Side-chain replacements in a nanobody against Gel scht

The target is Gel scht from the Telluria group, possibly a single domain of it: MSALLVGGAALAAGPDDPSVQIKAPQASYKLHAQEFRDFAYVYVLANAQAIRFTQTGRRYWASLGSADKVELYPVAANVFVTQAGARVEFSDQGEQVAIDNFERLPSSAALGASKVRMVAAR

The starting nanobody, numbered sequentially along its chain, is: EVQLVESGGGVVQPGGSLRLSCAASGFTVSRVLMAWYRQAAGIERELIASIQKSGTIYYVDSVKGRFTISRDNSENTMYLQMNSLRAEDTGLYYCARLTGGRPFRPYWGQGTLVTVSS

A model of the two together, with the target as the first chain:
């Protein structure tokens, strides 16, 4: 077994170098029209905040409490990411959701924390 | 129909203990997110502890280590054991059933009063 971890700073160029780009998240997976149906609910998090997931056309959204919605970019049939780096994973046909980097959602009530994980069921 | 009935509130001295009960009917406590909230005079109702159907438990920092949420599925009852009580724990304590869906519809008990005074 050869498990070689090649770690290192891969950023060899400054921010004005056109070969170094800071990219917005992109959809790397296309959902079929009905695949988001199982996720388009309100979920109540352990801290009692409510998070709502919606679809408008081919764009997907999350809104936490009364905060403005943020866009979700699908990266798998059940996994979405935000531009700020929150990661939303649905499981059990949408009965459960897990949110990694929860503190990166607007109005998350987790300011000052890092790598917060929240889990909810509907 | 869904009902939540709190009991166990009372007057205690600082450092004392109380155990609150939330007897539920019309649903099964182990199948939904259940929570305890507290409302002090002049303050919005605040979450203090919750237990998910999975058994995952959450406490706010101000009660962590002093309060313990639990449930007894055979009695369909949720509990809050409150130890090392402080004057700032005084308030109305509510149990709640919090379920997501379309629409989101929380259910509340009537509250039980806890007074911590010397």
């Amino acid at each position: 077994m050869s498990a070689l971890l090649v770690g290192g700073a891969a950023l060899a160029a400054g921010p004005d170098d056109p070969s170094v780009q800071i990219k917005a998240p992109q959809a790397s997976y296309k959902l079929h029209a009905q695949e988001f149906r199982d996720f388009a609910y309100v979920y109540v998090l352990a801290n009692a905040q409510a998070i709502r997931f919606t679809q408008t056309g081919r764009r997907y959204w999350a809104s936490l409490g009364s905060a403005d919605k943020v866009e979700l970019y699908p990266v798998a049939a059940n996994v979405f990411v935000t531009q700020a780096g929150a990661r939303v994973e649905f499981s059990d046909q949408g009965e459960q959701v897990a949110i990694d980097n929860f503190e990166r959602l607007p109005s998350s009530a987790a300011l000052g924390a890092s790598k917060v994980r929240m889990v909810a069921a509907r | 129909e869904v009902q939540l009935v709190e009991s166990g509130g009372g007057v205690v001295q600082p450092g004392g203990s109380l155990r609150l009960s939330c007897a539920a009917s019309g649903f099964t406590v182990s199948r939904v997110l259940m929570a305890w909230y507290r409302q002090a005079a002049g303050i919005e109702r605040e979450l203090i502890a919750s237990i998910q159907k999975s058994g995952t438990i959450y406490y706010v920092d101000s009660v962590k280590g002093r309060f313990t949420i639990s449930r007894d599925n055979s009695e369909n009852t949720m509990y809050l054991q409150m130890n090392s009580l402080r004057a700032e724990d005084t308030g109305l304590y509510y149990c709640a059933r919090l379920t997501g869906g379309r629409p989101f519809r929380p259910y509340w008990g009537q509250g039980t009063l806890v007074t911590v005074s010397s």

Every structure described here, and every gain, loss or lack of change in binding, is computed rather than measured.

Design 1. The starting nanobody receives two replacements, T to I at position 56 in CDR2 and T to V at position 99 in CDR3. The pair is predicted to be neutral. Neither side chain at 56 makes a lasting contact with the target, and V99, like the similarly shaped threonine, only grazes target V44. Removing these hydroxyl groups seems to matter little here, and the starting sequence remains the current lead.

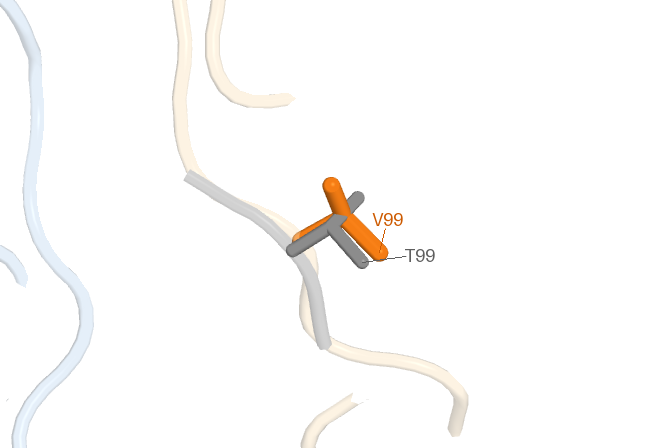
T to V at position 99, with the old side chain in gray and the new in orange; target residues, blue in other close-ups, are too distant to appear. Here and below, any dashes link polar atoms that lie close in one sampled model; the description keeps to bonds found in a majority of the models.

Design 2. Replacing R with Y at position 102 in CDR3 is predicted to diminish binding. The arginine lies against target Y41 and forms hydrogen bonds with it and with the backbone of target A40. The variant cannot be placed reliably on the target, so its contacts are unknown, but a rigid ring probably cannot reproduce the reach and hydrogen bonding of arginine. R102 stays.

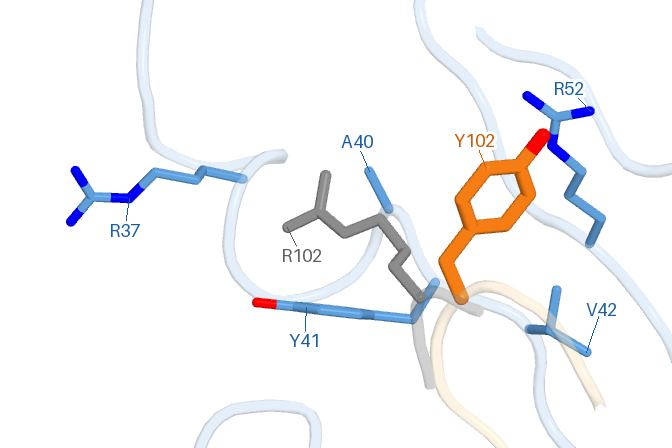
R to Y at position 102, with target R37, A40, Y41, V42 and R52.

Design 3. With G to I at position 101 in CDR3, predicted affinity falls sharply. The glycine forms a backbone-to-backbone hydrogen bond with V42, in a target strand, whereas the variant has no dependable binding geometry. Such pairing requires the main chains to approach closely, and a branched side chain may obstruct that approach or distort the loop. The glycine is retained.

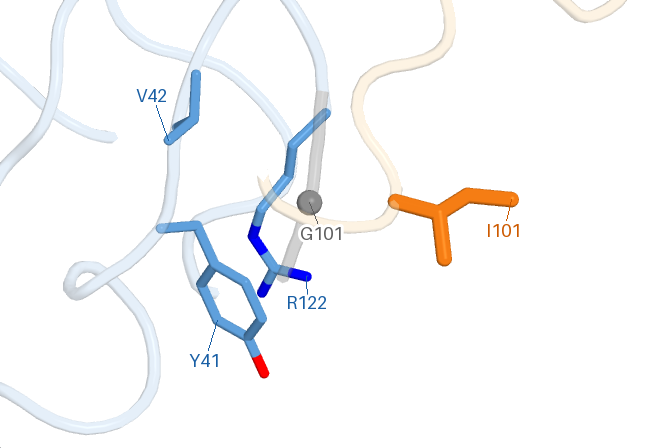
G to I at position 101, overlaid on the current lead's pose beside target Y41, V42 and R122.

Design 4. S to G at position 50 in CDR2 is strongly disfavored by the calculation. The serine donates a hydrogen bond to the backbone of target A46, and with glycine the nanobody's placement becomes uncertain. Glycine removes the hydroxyl, leaves empty space and loosens the backbone all at once, so this result alone cannot tell us which effect matters. The current lead is unchanged.

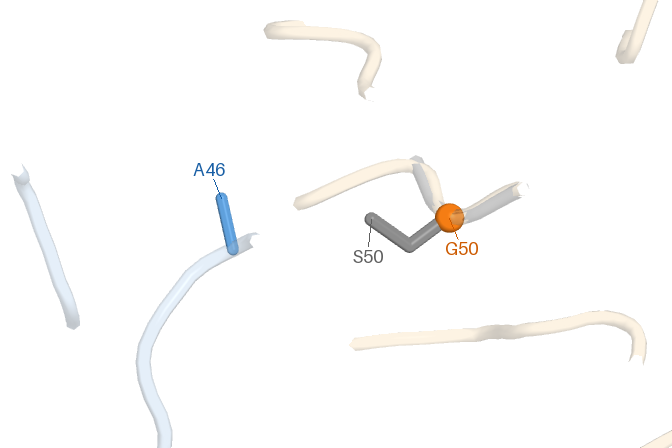
S to G at position 50, superimposed on the current lead's pose near target A46.

Design 5. L to F at position 33 in CDR1 is predicted to boost binding. Leucine only brushes target V44, L45 and A46, while phenylalanine rests against all of them and reaches A48 as well. These residues are nonpolar, and the broad aromatic ring probably covers surface that the smaller leucine leaves poorly buried. This design becomes the current lead.

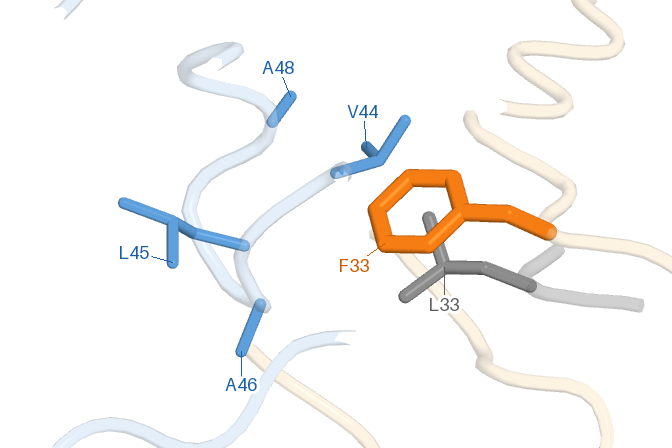
L to F at position 33, with target V44, L45, A46 and A48.

Design 6. After P to I at position 106 in CDR3, computed binding goes up. Neither residue touches the target consistently, so the contacts do not explain the gain. Proline restricts the backbone, and replacing it may let the loop settle differently. I106 is carried forward alongside F33.

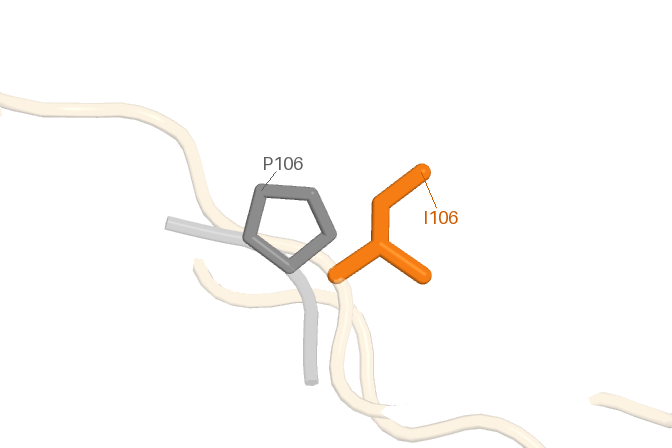
P to I at position 106, with no target residue near enough to be shown.

Design 7. Q to M at position 52 in CDR2 is predicted to be beneficial. The glutamine, which hydrogen bonds to the backbone of target V119 in the starting complex, simply leans on target A46 in the current lead. Methionine keeps that contact and extends to V119 and A120 in a target strand. Its flexible, nonpolar chain plausibly suits this valine and alanine surface better than an amide does. M52 joins the current lead.

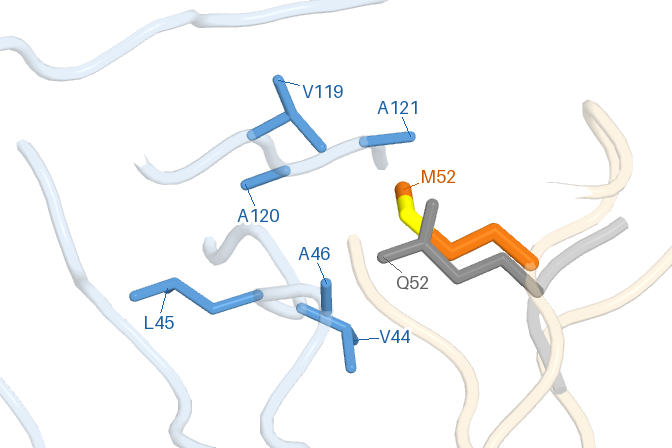
Q to M at position 52, with target V44 to A46 and V119 to A121.

Design 8. Two CDR2 replacements are combined, S to M at position 50 and Y to S at position 58, and computed binding drops steeply. In the current lead, S50 bonds to the backbone of target A46 while Y58 covers target A46 and N47. The variant yields no trustworthy arrangement. Methionine may crowd this target loop, and serine may leave it uncovered, but the effects cannot be separated. Neither replacement is kept.

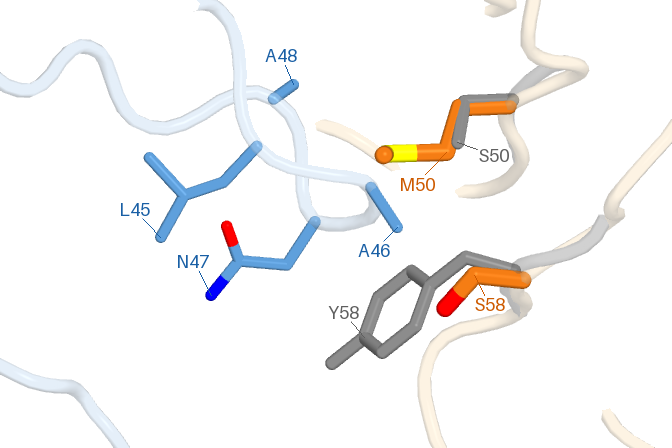
S to M at position 50 and Y to S at position 58, overlaid on the current lead's pose with target L45 to A48.

Design 9. L to S at position 98 in CDR3 is predicted to be highly deleterious. Leucine spans target V44 and A48, but serine reaches only V44, and the nanobody's F33 also loses contact with target L45. A short polar side chain appears to leave this hydrophobic cluster underfilled. L98 remains.

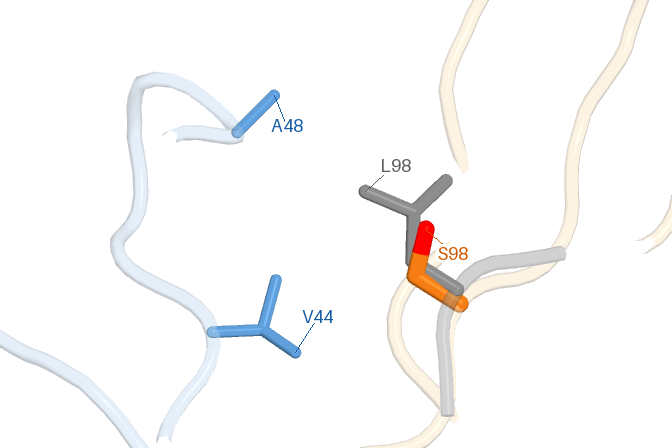
L to S at position 98, beside target V44 and A48.

Design 10. With L to A at position 98, predicted affinity falls. Alanine, like serine, keeps target V44 and misses A48, and binder F33 again parts from target L45. Elsewhere, binder K53 gains a salt bridge to target E95 and a hydrogen bond to the backbone of target R122. Those additions, or alanine's nonpolar character, may explain why the loss is smaller than with serine. The current lead keeps its leucine.

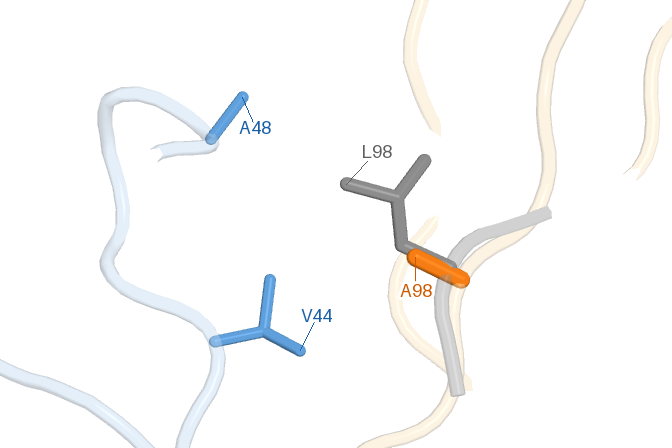
L to A at position 98, beside target V44 and A48.

Design 11. The calculation strongly disfavors T to Y at position 99 in CDR3. Both residues make only glancing contact with target V44, so the contacts offer no explanation. Since valine is tolerated in design 1, the loop may accommodate a compact, branched residue here more readily than a large ring. T99 is retained.

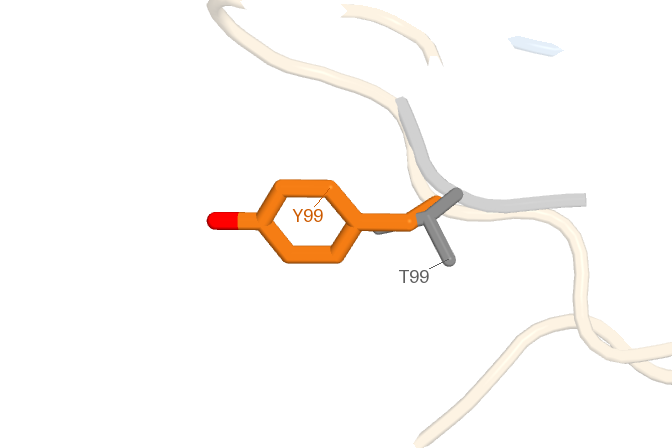
T to Y at position 99, with no target residue within drawing distance.

Design 12. T to I at position 56 in CDR2 is paired with P to E at position 103 in CDR3, and predicted affinity rises. I56 settles against target V119, which threonine only skims. E103 lightly touches target V42 and R52, where proline has no stable contact, although no salt bridge appears. Binder K53 gains a hydrogen bond to the backbone of target R122. Binder R102 gains a backbone hydrogen bond to target R52 while giving up its bond to A40 and its packing against Y41, and binder F104 leaves target V42. Because I56 is also part of the neutral design 1, the gain may come from E103, from I56 in its changed surroundings, or from both. Both enter the current lead.

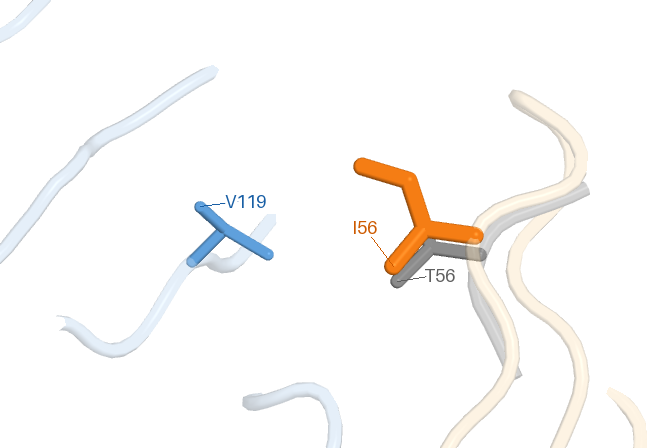
T to I at position 56, next to target V119.

Design 13. Combining F to L at position 33 in CDR1 with G to W at position 100 in CDR3 is predicted to diminish binding greatly. In the current lead, F33 covers target V44, L45, A46 and A48, and G100 just meets target V42 and V44. The variant's binding mode is unresolved. Design 5 suggests that returning to leucine has a cost, and tryptophan may add crowding, though its share is unknown. Both replacements are dropped.

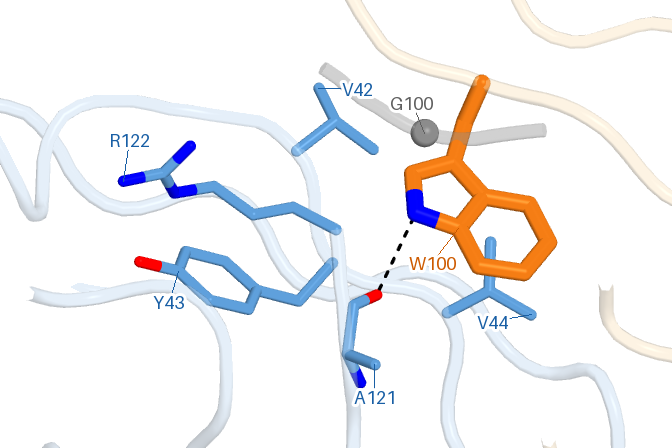
G to W at position 100, with target V42, Y43, V44, A121 and R122.

Design 14. S to A at position 50 in CDR2 leaves computed binding about the same. Alanine loses the hydrogen bond to the backbone of target A46 and keeps only faint contact with that residue. The bond therefore seems dispensable, and the glycine penalty in design 4 more likely reflects lost volume or added flexibility. The current lead keeps S50.

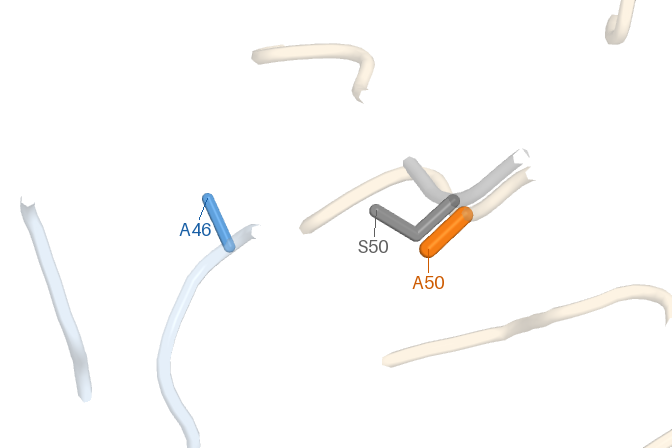
S to A at position 50, near target A46.

Design 15. Within CDR3, L to Y at position 98 comes with E to G at position 103, and computed binding goes down sharply. Tyrosine still contacts target V44 and A48, and glycine still grazes target V42 and R52, but binder R102 loses its backbone hydrogen bond to R52. The larger ring may fit poorly, or glycine may loosen the loop; the pair does not distinguish these causes. Neither replacement is adopted.

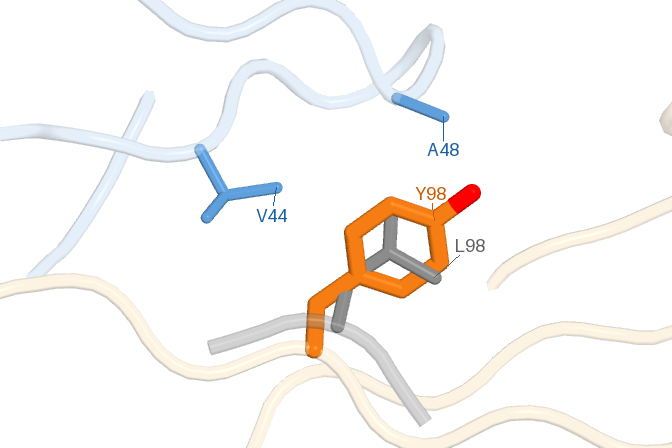
L to Y at position 98, with target V44 and A48.

Design 16. I to E at position 56 in CDR2, together with L to H at position 98 in CDR3, is predicted to be deleterious. Glutamate maintains contact with target V119, while histidine holds target V44 but loses A48. Binder F104 regains target V42. Both replacements put polar groups against nonpolar surface, which probably costs favorable interactions with water, though neither can be blamed alone. The current lead stands.

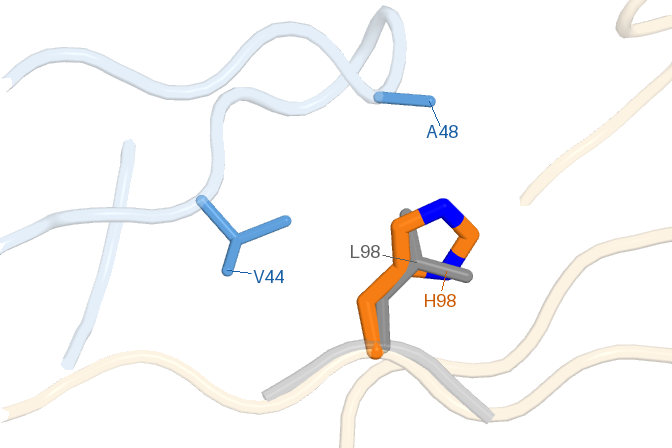
L to H at position 98, with target V44 and A48.

The best of the series is design 12, which carries F33, M52, I56, E103 and I106. Its interface is modelled with confidence, and it is predicted to bind far better than the starting nanobody. Its sequence is: EVQLVESGGGVVQPGGSLRLSCAASGFTVSRVFMAWYRQAAGIERELIASIMKSGIIYYVDSVKGRFTISRDNSENTMYLQMNSLRAEDTGLYYCARLTGGREFRIYWGQGTLVTVSS

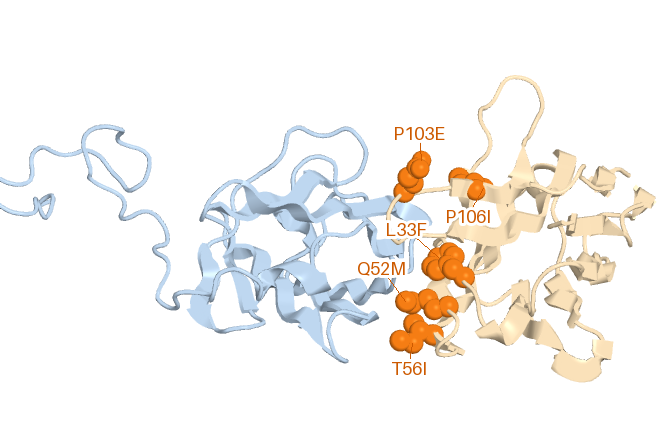
The whole final complex, with the target in pale blue, the nanobody in pale orange and the side chains that differ from the start as orange spheres.

Against this target, the predictions favor a binder that covers the largely nonpolar surface from V44 to A48 with well-fitted hydrophobic side chains. An aromatic ring is preferred to leucine at binder position 33, and leucine at 98 outranks every variant that replaces it. Binder L47 and Y58 meet the target loop around N47, and binder F104 lies against target V44 and A50. The adjoining target strand, V119 to A121, favors a flexible nonpolar residue such as methionine at binder position 52. Isoleucine at 56 and glutamate at 103 are supported only as a pair, and isoleucine at 106 is favored without steady contact.

Hydrogen bonds involving the backbone complete the modelled interface, linking binder G101 to target V42, binder R102 to target R52 and binder K53 to target R122. The calculations favor keeping glycine at 101, arginine at 102 and a small side chain, serine or alanine, at 50. They argue against shrinking position 98 or making it polar, against glycine at 50, and against tyrosine at 99 or a bulky branched residue at 101.